A glutamine on the target's first helix sits in the middle of this binding site, with glutamates about a turn before it and an asparagine a turn after. The target is a bacterial GyrI-like small molecule binding domain-containing protein, and the binder is an antibody Fv. All structures and binding outcomes here come from computation, not measurement.

Target sequence: MNQEEYIQLGLNGEAPLKIIMRGSIEEVETNKVGVVSIVFATMDKKLAAEKIKEWSSKESQSYYMVYSVPLDTDLTALEHYPSIAITKEDLA

Starting design: VH: QVQLVQSGAEVKKPGASVKVSCKASGYSDDVTTINWMRQAPGQGLEWMGWIINLLDSTKYADKFQGRVTFTLDTSISTAYMELSRLRSDDTAVYYCARTEVKDGYYREYWGQGTLVTVSS VL: DVVMTQSPLSLPVTLGQPASISCRSSQSPSFFSMGPSLHWYLQKPGQSPQLLIYKVSNRASGVPDRFSGSGSGTDFTLKISRVEAEDVGVYYCMQDGKNPYTFGQGTKLEIK

Predicted structure:
Amino acid sequence: MNQEEYIQLGLNGEAPLKIIMRGSIEEVETNKVGVVSIVFATMDKKLAAEKIKEWSSKESQSYYMVYSVPLDTDLTALEHYPSIAITKEDLA
Amino acid sequence: QVQLVQSGAEVKKPGASVKVSCKASGYSDDVTTINWMRQAPGQGLEWMGWIINLLDSTKYADKFQGRVTFTLDTSISTAYMELSRLRSDDTAVYYCARTEVKDGYYREYWGQGTLVTVSS
Amino acid sequence: DVVMTQSPLSLPVTLGQPASISCRSSQSPSFFSMGPSLHWYLQKPGQSPQLLIYKVSNRASGVPDRFSGSGSGTDFTLKISRVEAEDVGVYYCMQDGKNPYTFGQGTKLEIK
Repeated sequence: MNQEEYIQLGLNGEAPLKIIMRGSIEEVETNKVGVVSIVFATMDKKLAAEKIKEWSSKESQSYYMVYSVPLDTDLTALEHYPSIAITKEDLA
Repeated sequence: QVQLVQSGAEVKKPGASVKVSCKASGYSDDVTTINWMRQAPGQGLEWMGWIINLLDSTKYADKFQGRVTFTLDTSISTAYMELSRLRSDDTAVYYCARTEVKDGYYREYWGQGTLVTVSS
Repeated sequence: DVVMTQSPLSLPVTLGQPASISCRSSQSPSFFSMGPSLHWYLQKPGQSPQLLIYKVSNRASGVPDRFSGSGSGTDFTLKISRVEAEDVGVYYCMQDGKNPYTFGQGTKLEIK
């Protein structure tokens, strides 16, 4: 699944709360670390779509993704749950 | 049930433009991607780009940048592909395809294709 | 561009026998850690392409279980366990993990 398809999956979820996560690489002393942050939360699907488009198009080293988040649910059971993988390649 | 119905075959001269329509049956407020492909006679498939509804976002393959434009008219559920400055090697069947993705659901629907013939 | 190379390009098969089609990409068709974005299509004679397999191994709706996909990295395979007459057509692999999206050259499956 490509980025556009994952954005569709995150926006088209039944749960009304949409969150946007950012993955970035930061330098701590002489090492690189991956940092994952929640940077936006809204009940407005259209606003979430506008924000993910805006931030994903910026010239940055950051990765952005949107998710639909239900309450009272083990989020790891969702097909597209809030997560971003930072790999060894990303930290090289 | 989604159906994509494309406009009819066209014959064009070199240097002209063509506009192919792609009408979706049924209403949806989901975010979806419409990809455009073409297939020259007897040859394989070539991706031209996409347009995403709701985001008003487009991507064009570099080969077509500057010659192709994708638009949407959401009031009639219709996507358009316009290709300008036509050449004989633009002769192909042009396809639209709609990809729908949500929880536990992955569907892709193709239009029937539109033959565009460019000849002098 | 990611080049998708299919093998074989022509595949004559006896009815009821297995068939296998290979697709190799010039680089991994993955977006970050999301796995390969690699799909298989069948174009039957005179028809539009139809999705068979998405994301390497997932069968599209209505696709019989005799079709299976596998692979990782840059090497992918479509298998048909028992070929039927309705399986005739041209098979394409396609990647949409990297821009531009690219198709393999196609594999024409025929009954011999």

Residues are numbered sequentially along each chain, not by an antibody scheme. Antibody residues are marked heavy or light, and the rest belong to the target.

At the start, heavy T33 and the backbone of heavy V101 hydrogen bond to that glutamine, Q8. Heavy CDR2 reaches from E4 to A49 and K53, while light CDR1 rests against Q3, Y6 and Y63. Each trial makes one change to the parent, the best design so far.

## Trial 1: Heavy 32

What does heavy T32->Y, a much larger side chain in CDR1, do?

Prediction: It is expected to enhance affinity, and this design becomes the parent. Both residues only graze Q8, so direct contact does not explain the gain. Elsewhere, heavy W50 gains a hydrogen bond to E4, and salt bridges join heavy D56 to K53 and light K55 to E5, though heavy Y106 loses its bond to E5. The ring may act by supporting its own loop.

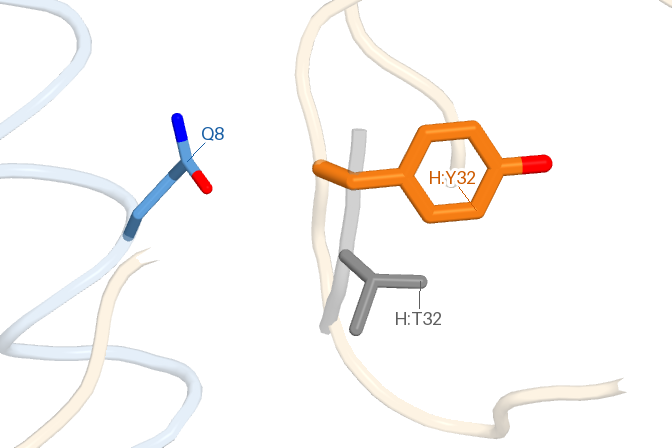
Heavy T32->Y beside Q8, with the old side chain gray, the new one orange and the target blue. These views use one predicted model apiece and draw its polar contacts as dashes; only those that persist from model to model count as bonds in the text.

## Trial 2: Heavy 99

How does heavy T99->N, an amide at the base of CDR3, fare?

Prediction: Predicted affinity is higher, and the change is carried forward. Threonine hardly reaches Q8, whereas asparagine hydrogen bonds to it. Amides pair well because each can donate and accept, and the extra reach probably closes the gap.

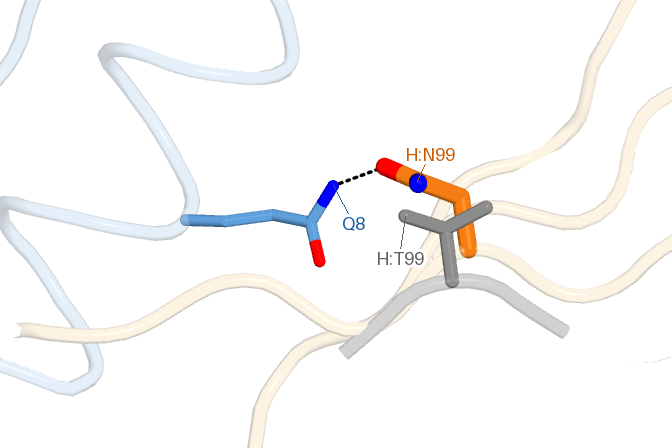
Heavy T99->N with target Q8.

## Trial 3: Light 35

What happens when light G35->F adds a ring to CDR1?

Prediction: Expected affinity is about the same, so the parent stays. Like glycine, phenylalanine only brushes M1. Light F32 gains a backbone hydrogen bond with A85, but light M34 loses contact with Y6 and I84, and these shifts may cancel.

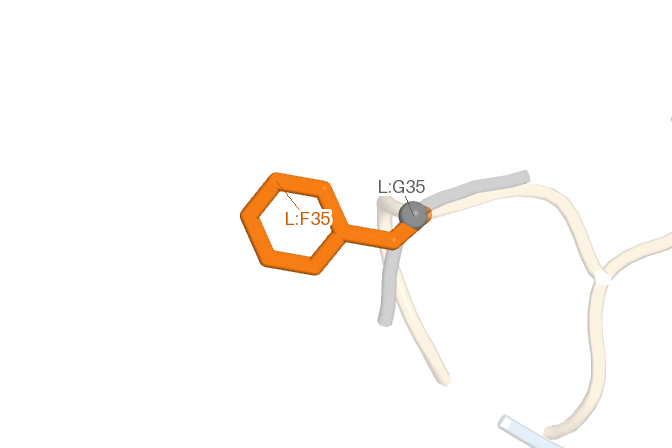
Light G35->F, with no target residue near enough to draw.

## Trial 4: Heavy 32

What if heavy Y32->G removes this CDR1 side chain altogether?

Prediction: The variant is predicted to bind far worse. Tyrosine has only marginal contact with Q8, yet with glycine the antibody cannot be placed reliably on the target. That suggests a structural job for the ring, which a flexible glycine would leave undone.

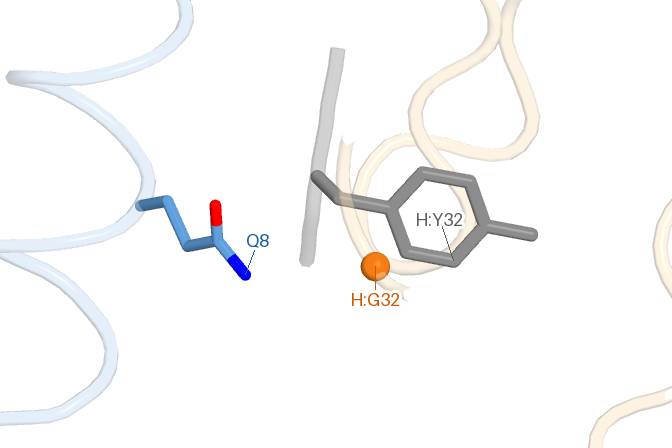
Heavy Y32->G near target Q8.

## Trial 5: Light 101

How does shrinking a CDR3 residue with light Y101->S play out?

Prediction: This is a predicted loss. Tyrosine lies against E4 and hydrogen bonds to it, while serine makes no lasting target contact. Heavy W50 also loses its bond to E4. Serine keeps a hydroxyl but apparently holds it too far from the carboxylate.

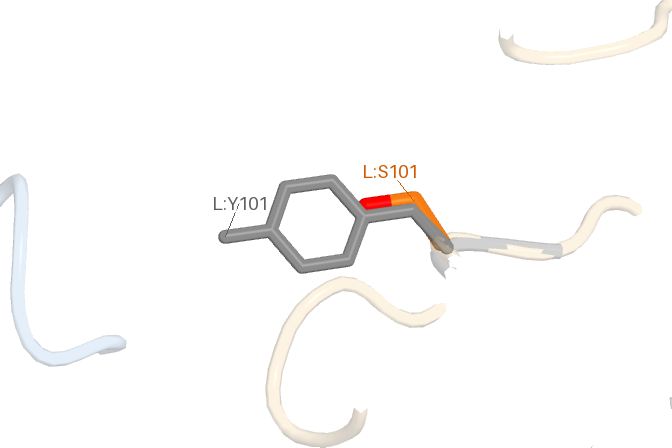
Light Y101->S, with the old binder laid onto the new pose and no target residue near enough to draw.

## Trial 6: Heavy 55

What comes of making the CDR2 tip more polar with heavy L55->Q?

Prediction: The result is expected to be a weaker binder. Leucine nestles against A49. Glutamine gives that up for a hydrogen bond from its backbone to K53, and neighbouring heavy D56 loses its salt bridge to that lysine. The alanine's methyl group likely prefers a nonpolar partner.

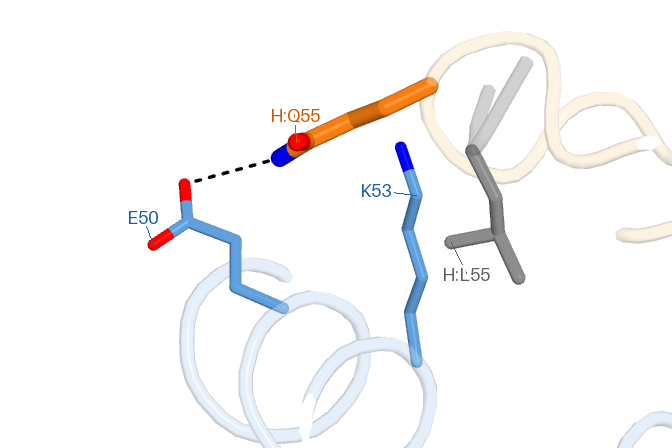
Heavy L55->Q with target E50 and K53, the old binder laid onto the new pose.

## Trial 7: Heavy 99

What does a shorter polar side chain, heavy N99->S, do?

Prediction: It is expected to reduce affinity. The hydrogen bond to Q8 disappears, leaving only a glancing contact. Serine resembles the original threonine in this, which suggests that polarity is of little use here without enough reach.

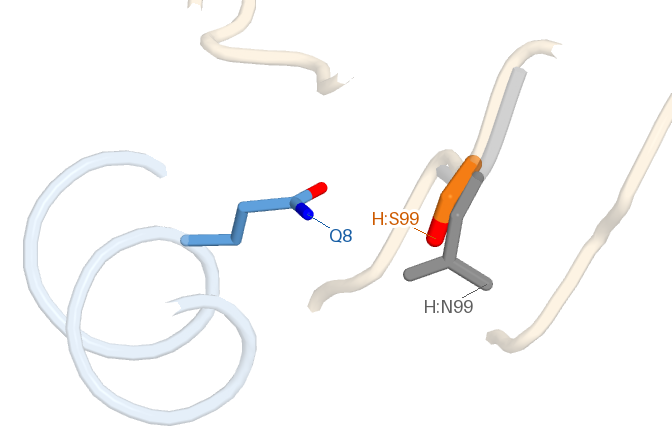
Heavy N99->S beside target Q8.

## Trial 8: Heavy 106

How does heavy Y106->R, a positive charge in CDR3, compare?

Prediction: Predicted affinity is lower. Tyrosine only skims E5, and arginine forms a salt bridge with it. However, light K55 loses its own bridge to E5, and heavy N99 loses its bond to Q8. The new charge pair seems merely to replace an existing one while disturbing the loop.

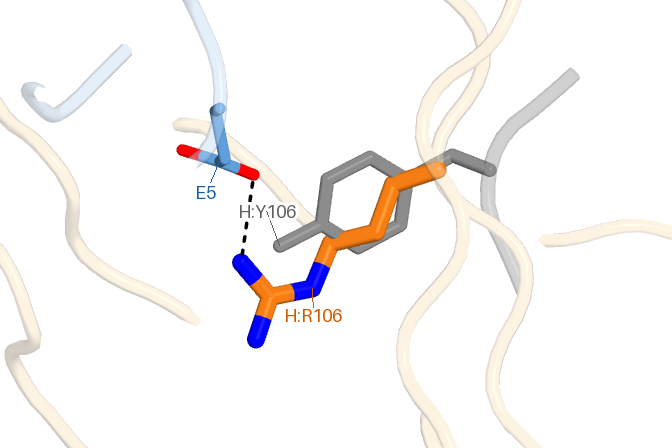
Heavy Y106->R with target E5.

## Trial 9: Light 33

What follows when light S33->D puts an acid in CDR1?

Prediction: This design is predicted to bind worse. Serine pairs with A85 through a backbone-to-backbone hydrogen bond. Aspartate still leans on A85 but bonds to its backbone through the side chain instead. Losing the main-chain pairing may be costly, as may bringing negative charge near the target's D90.

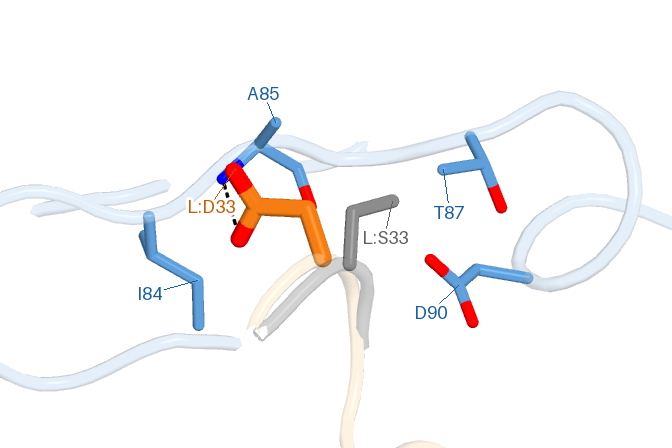
Light S33->D among target I84, A85, T87 and D90.

## Trial 10: Heavy 32

What about heavy Y32->R, which trades the ring for a long, charged side chain?

Prediction: The predicted loss is large. Where the tyrosine design sits with its ring just reaching Q8, this one has no dependable modelled placement. Taken with threonine and glycine, the result suggests that a rigid aromatic shape matters more than size alone.

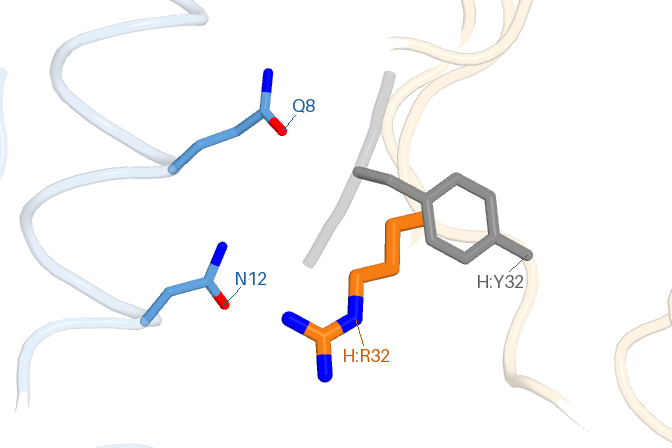
Heavy Y32->R with target Q8 and N12, the variant laid onto the parent's pose.

## Trial 11: Heavy 106

How does an aliphatic replacement, heavy Y106->L, fare in CDR3?

Prediction: It is expected to be a much weaker binder. Neither residue has much contact with E5, so the differences lie elsewhere. Heavy N99 loses its bond to Q8, heavy V101 no longer presses against Q8, and heavy W50 loses its bond to E4. Since arginine also disrupts heavy N99, tyrosine probably helps hold CDR3 in shape.

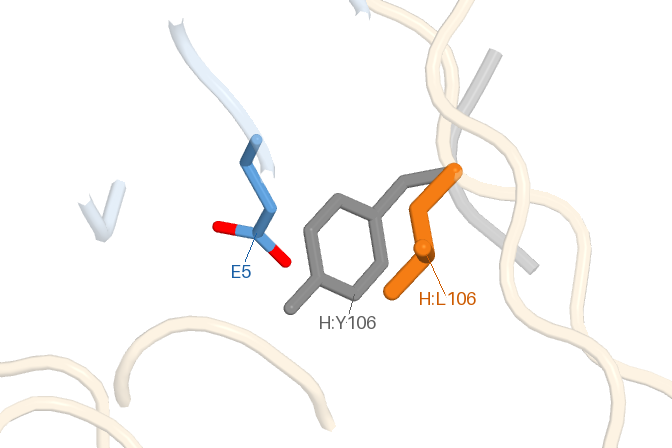
Heavy Y106->L near target E5.

## Trial 12: Heavy 99

What do the added length and charge of heavy N99->R bring?

Prediction: Affinity is expected to fall. Arginine forms a salt bridge with E4, and its bond to Q8 comes from the backbone instead of the side chain. Heavy W50, heavy I52 and light Y101 all lose their close fit against E4. Arginine appears to crowd a glutamate that already has good partners.

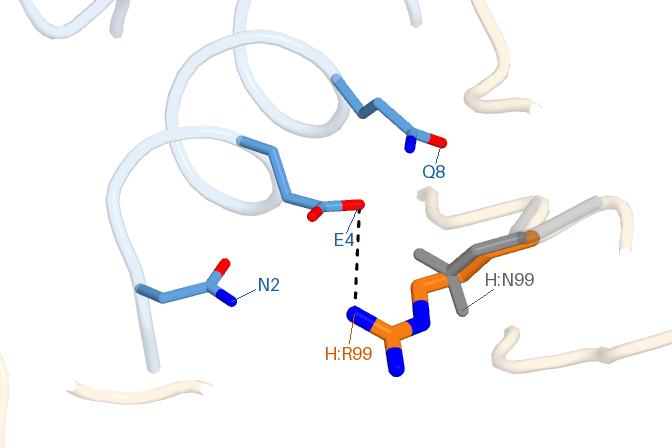
Heavy N99->R with target N2, E4 and Q8.

## Trial 13: Light 33

What if light S33->G removes this CDR1 side chain?

Prediction: The variant is predicted to bind better and becomes the parent. Glycine gives up serine's packing against A85 but keeps the backbone pairing that aspartate loses. No new contact explains the gain. Glycine's conformational freedom may let the loop make that bond with less strain.

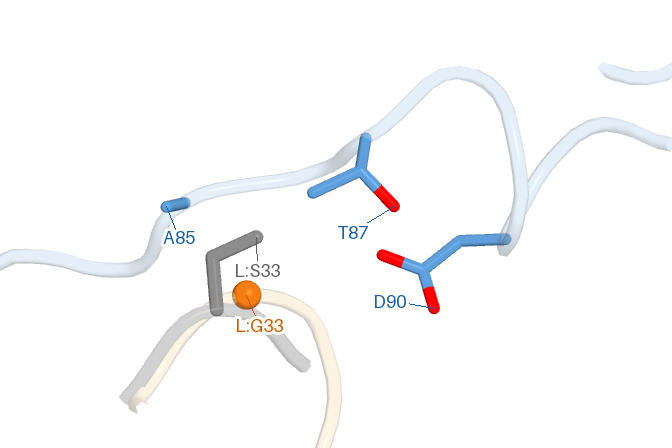
Light S33->G with target A85, T87 and D90.

## Trial 14: Light 101

How does light Y101->R, a basic residue in CDR3, compare?

Prediction: Predicted affinity is essentially unchanged, and the parent keeps tyrosine. A salt bridge to E4 replaces the tyrosine's hydrogen bond and packing, apparently an even trade. Alongside the serine result, this implies that the position needs a donor long enough to reach E4.

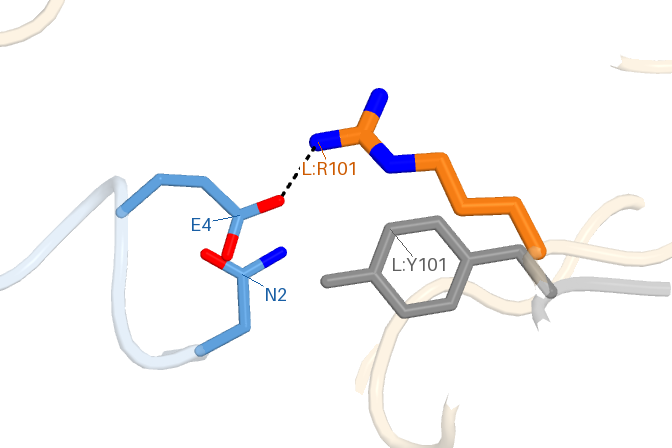
Light Y101->R beside target N2 and E4.

## Trial 15: Heavy 33

What does heavy T33->H, an imidazole in CDR1, do?

Prediction: It is expected to reduce affinity sharply. Threonine hydrogen bonds to Q8, whereas histidine bonds to E5 and lies against M1 and E5. The antibody shifts on the target, and heavy V31 loses its contact with L11 and its backbone bond to N12. The ring is probably too bulky for the original arrangement.

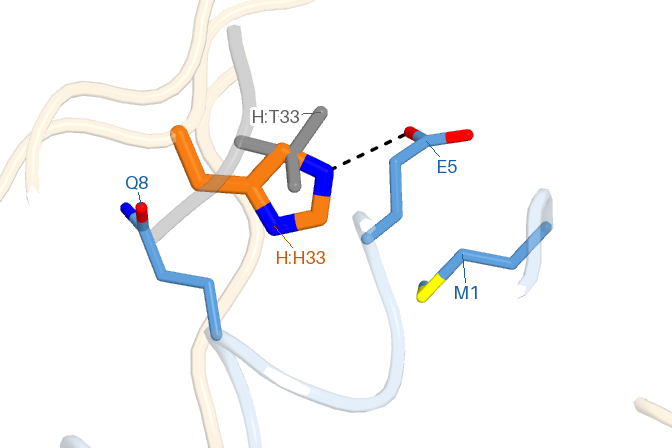
Heavy T33->H with target M1, E5 and Q8, the old binder laid onto the new pose.

## The resulting design

The best design overall comes from trial 13 and carries heavy T32->Y, heavy T99->N and light S33->G. It is predicted to bind far better than the start, with a confidently modelled interface.

Final design: VH: QVQLVQSGAEVKKPGASVKVSCKASGYSDDVYTINWMRQAPGQGLEWMGWIINLLDSTKYADKFQGRVTFTLDTSISTAYMELSRLRSDDTAVYYCARNEVKDGYYREYWGQGTLVTVSS VL: DVVMTQSPLSLPVTLGQPASISCRSSQSPSFFGMGPSLHWYLQKPGQSPQLLIYKVSNRASGVPDRFSGSGSGTDFTLKISRVEAEDVGVYYCMQDGKNPYTFGQGTKLEIK

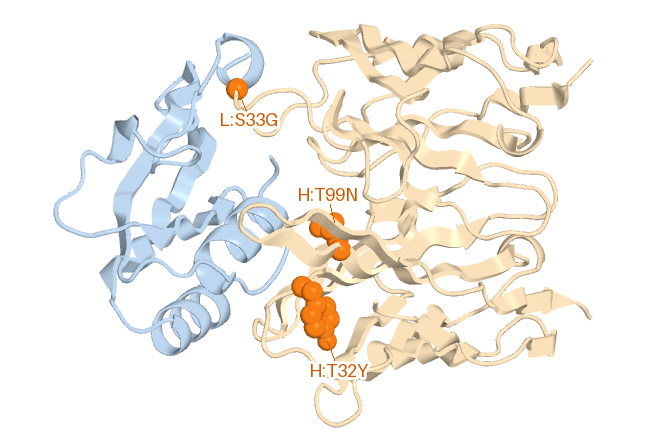
The final complex, with the target pale blue, the binder pale orange and side chains that differ from the start as orange spheres.

## What this target wants

The predictions favor compact, neutral hydrogen bonding partners for Q8: threonine at heavy 33 and asparagine at heavy 99. Along the same helix, the backbones of heavy V31 and heavy V101 bond to N12, and light K55 pairs with E5. E4 takes heavy W50 and a long donor, tyrosine or arginine, at light 101.

On the flanks, the models favor nonpolar contact. Heavy L55 meets I7, A49 and I52, while light F31 and light F32 cover the surface around Y63. Glycine is the best residue tried at light 33, where the backbone pairs with A85.

Tyrosine is favored at heavy 32 and heavy 106 despite scant target contact, probably to support the loops. The predictions argue against replacing those rings, putting a bulky ring at heavy 33, shortening heavy 99 or light 101, making heavy 55 polar, or making light 33 acidic. They also give no reward for extra salt bridges to E4 or E5 that displace existing contacts.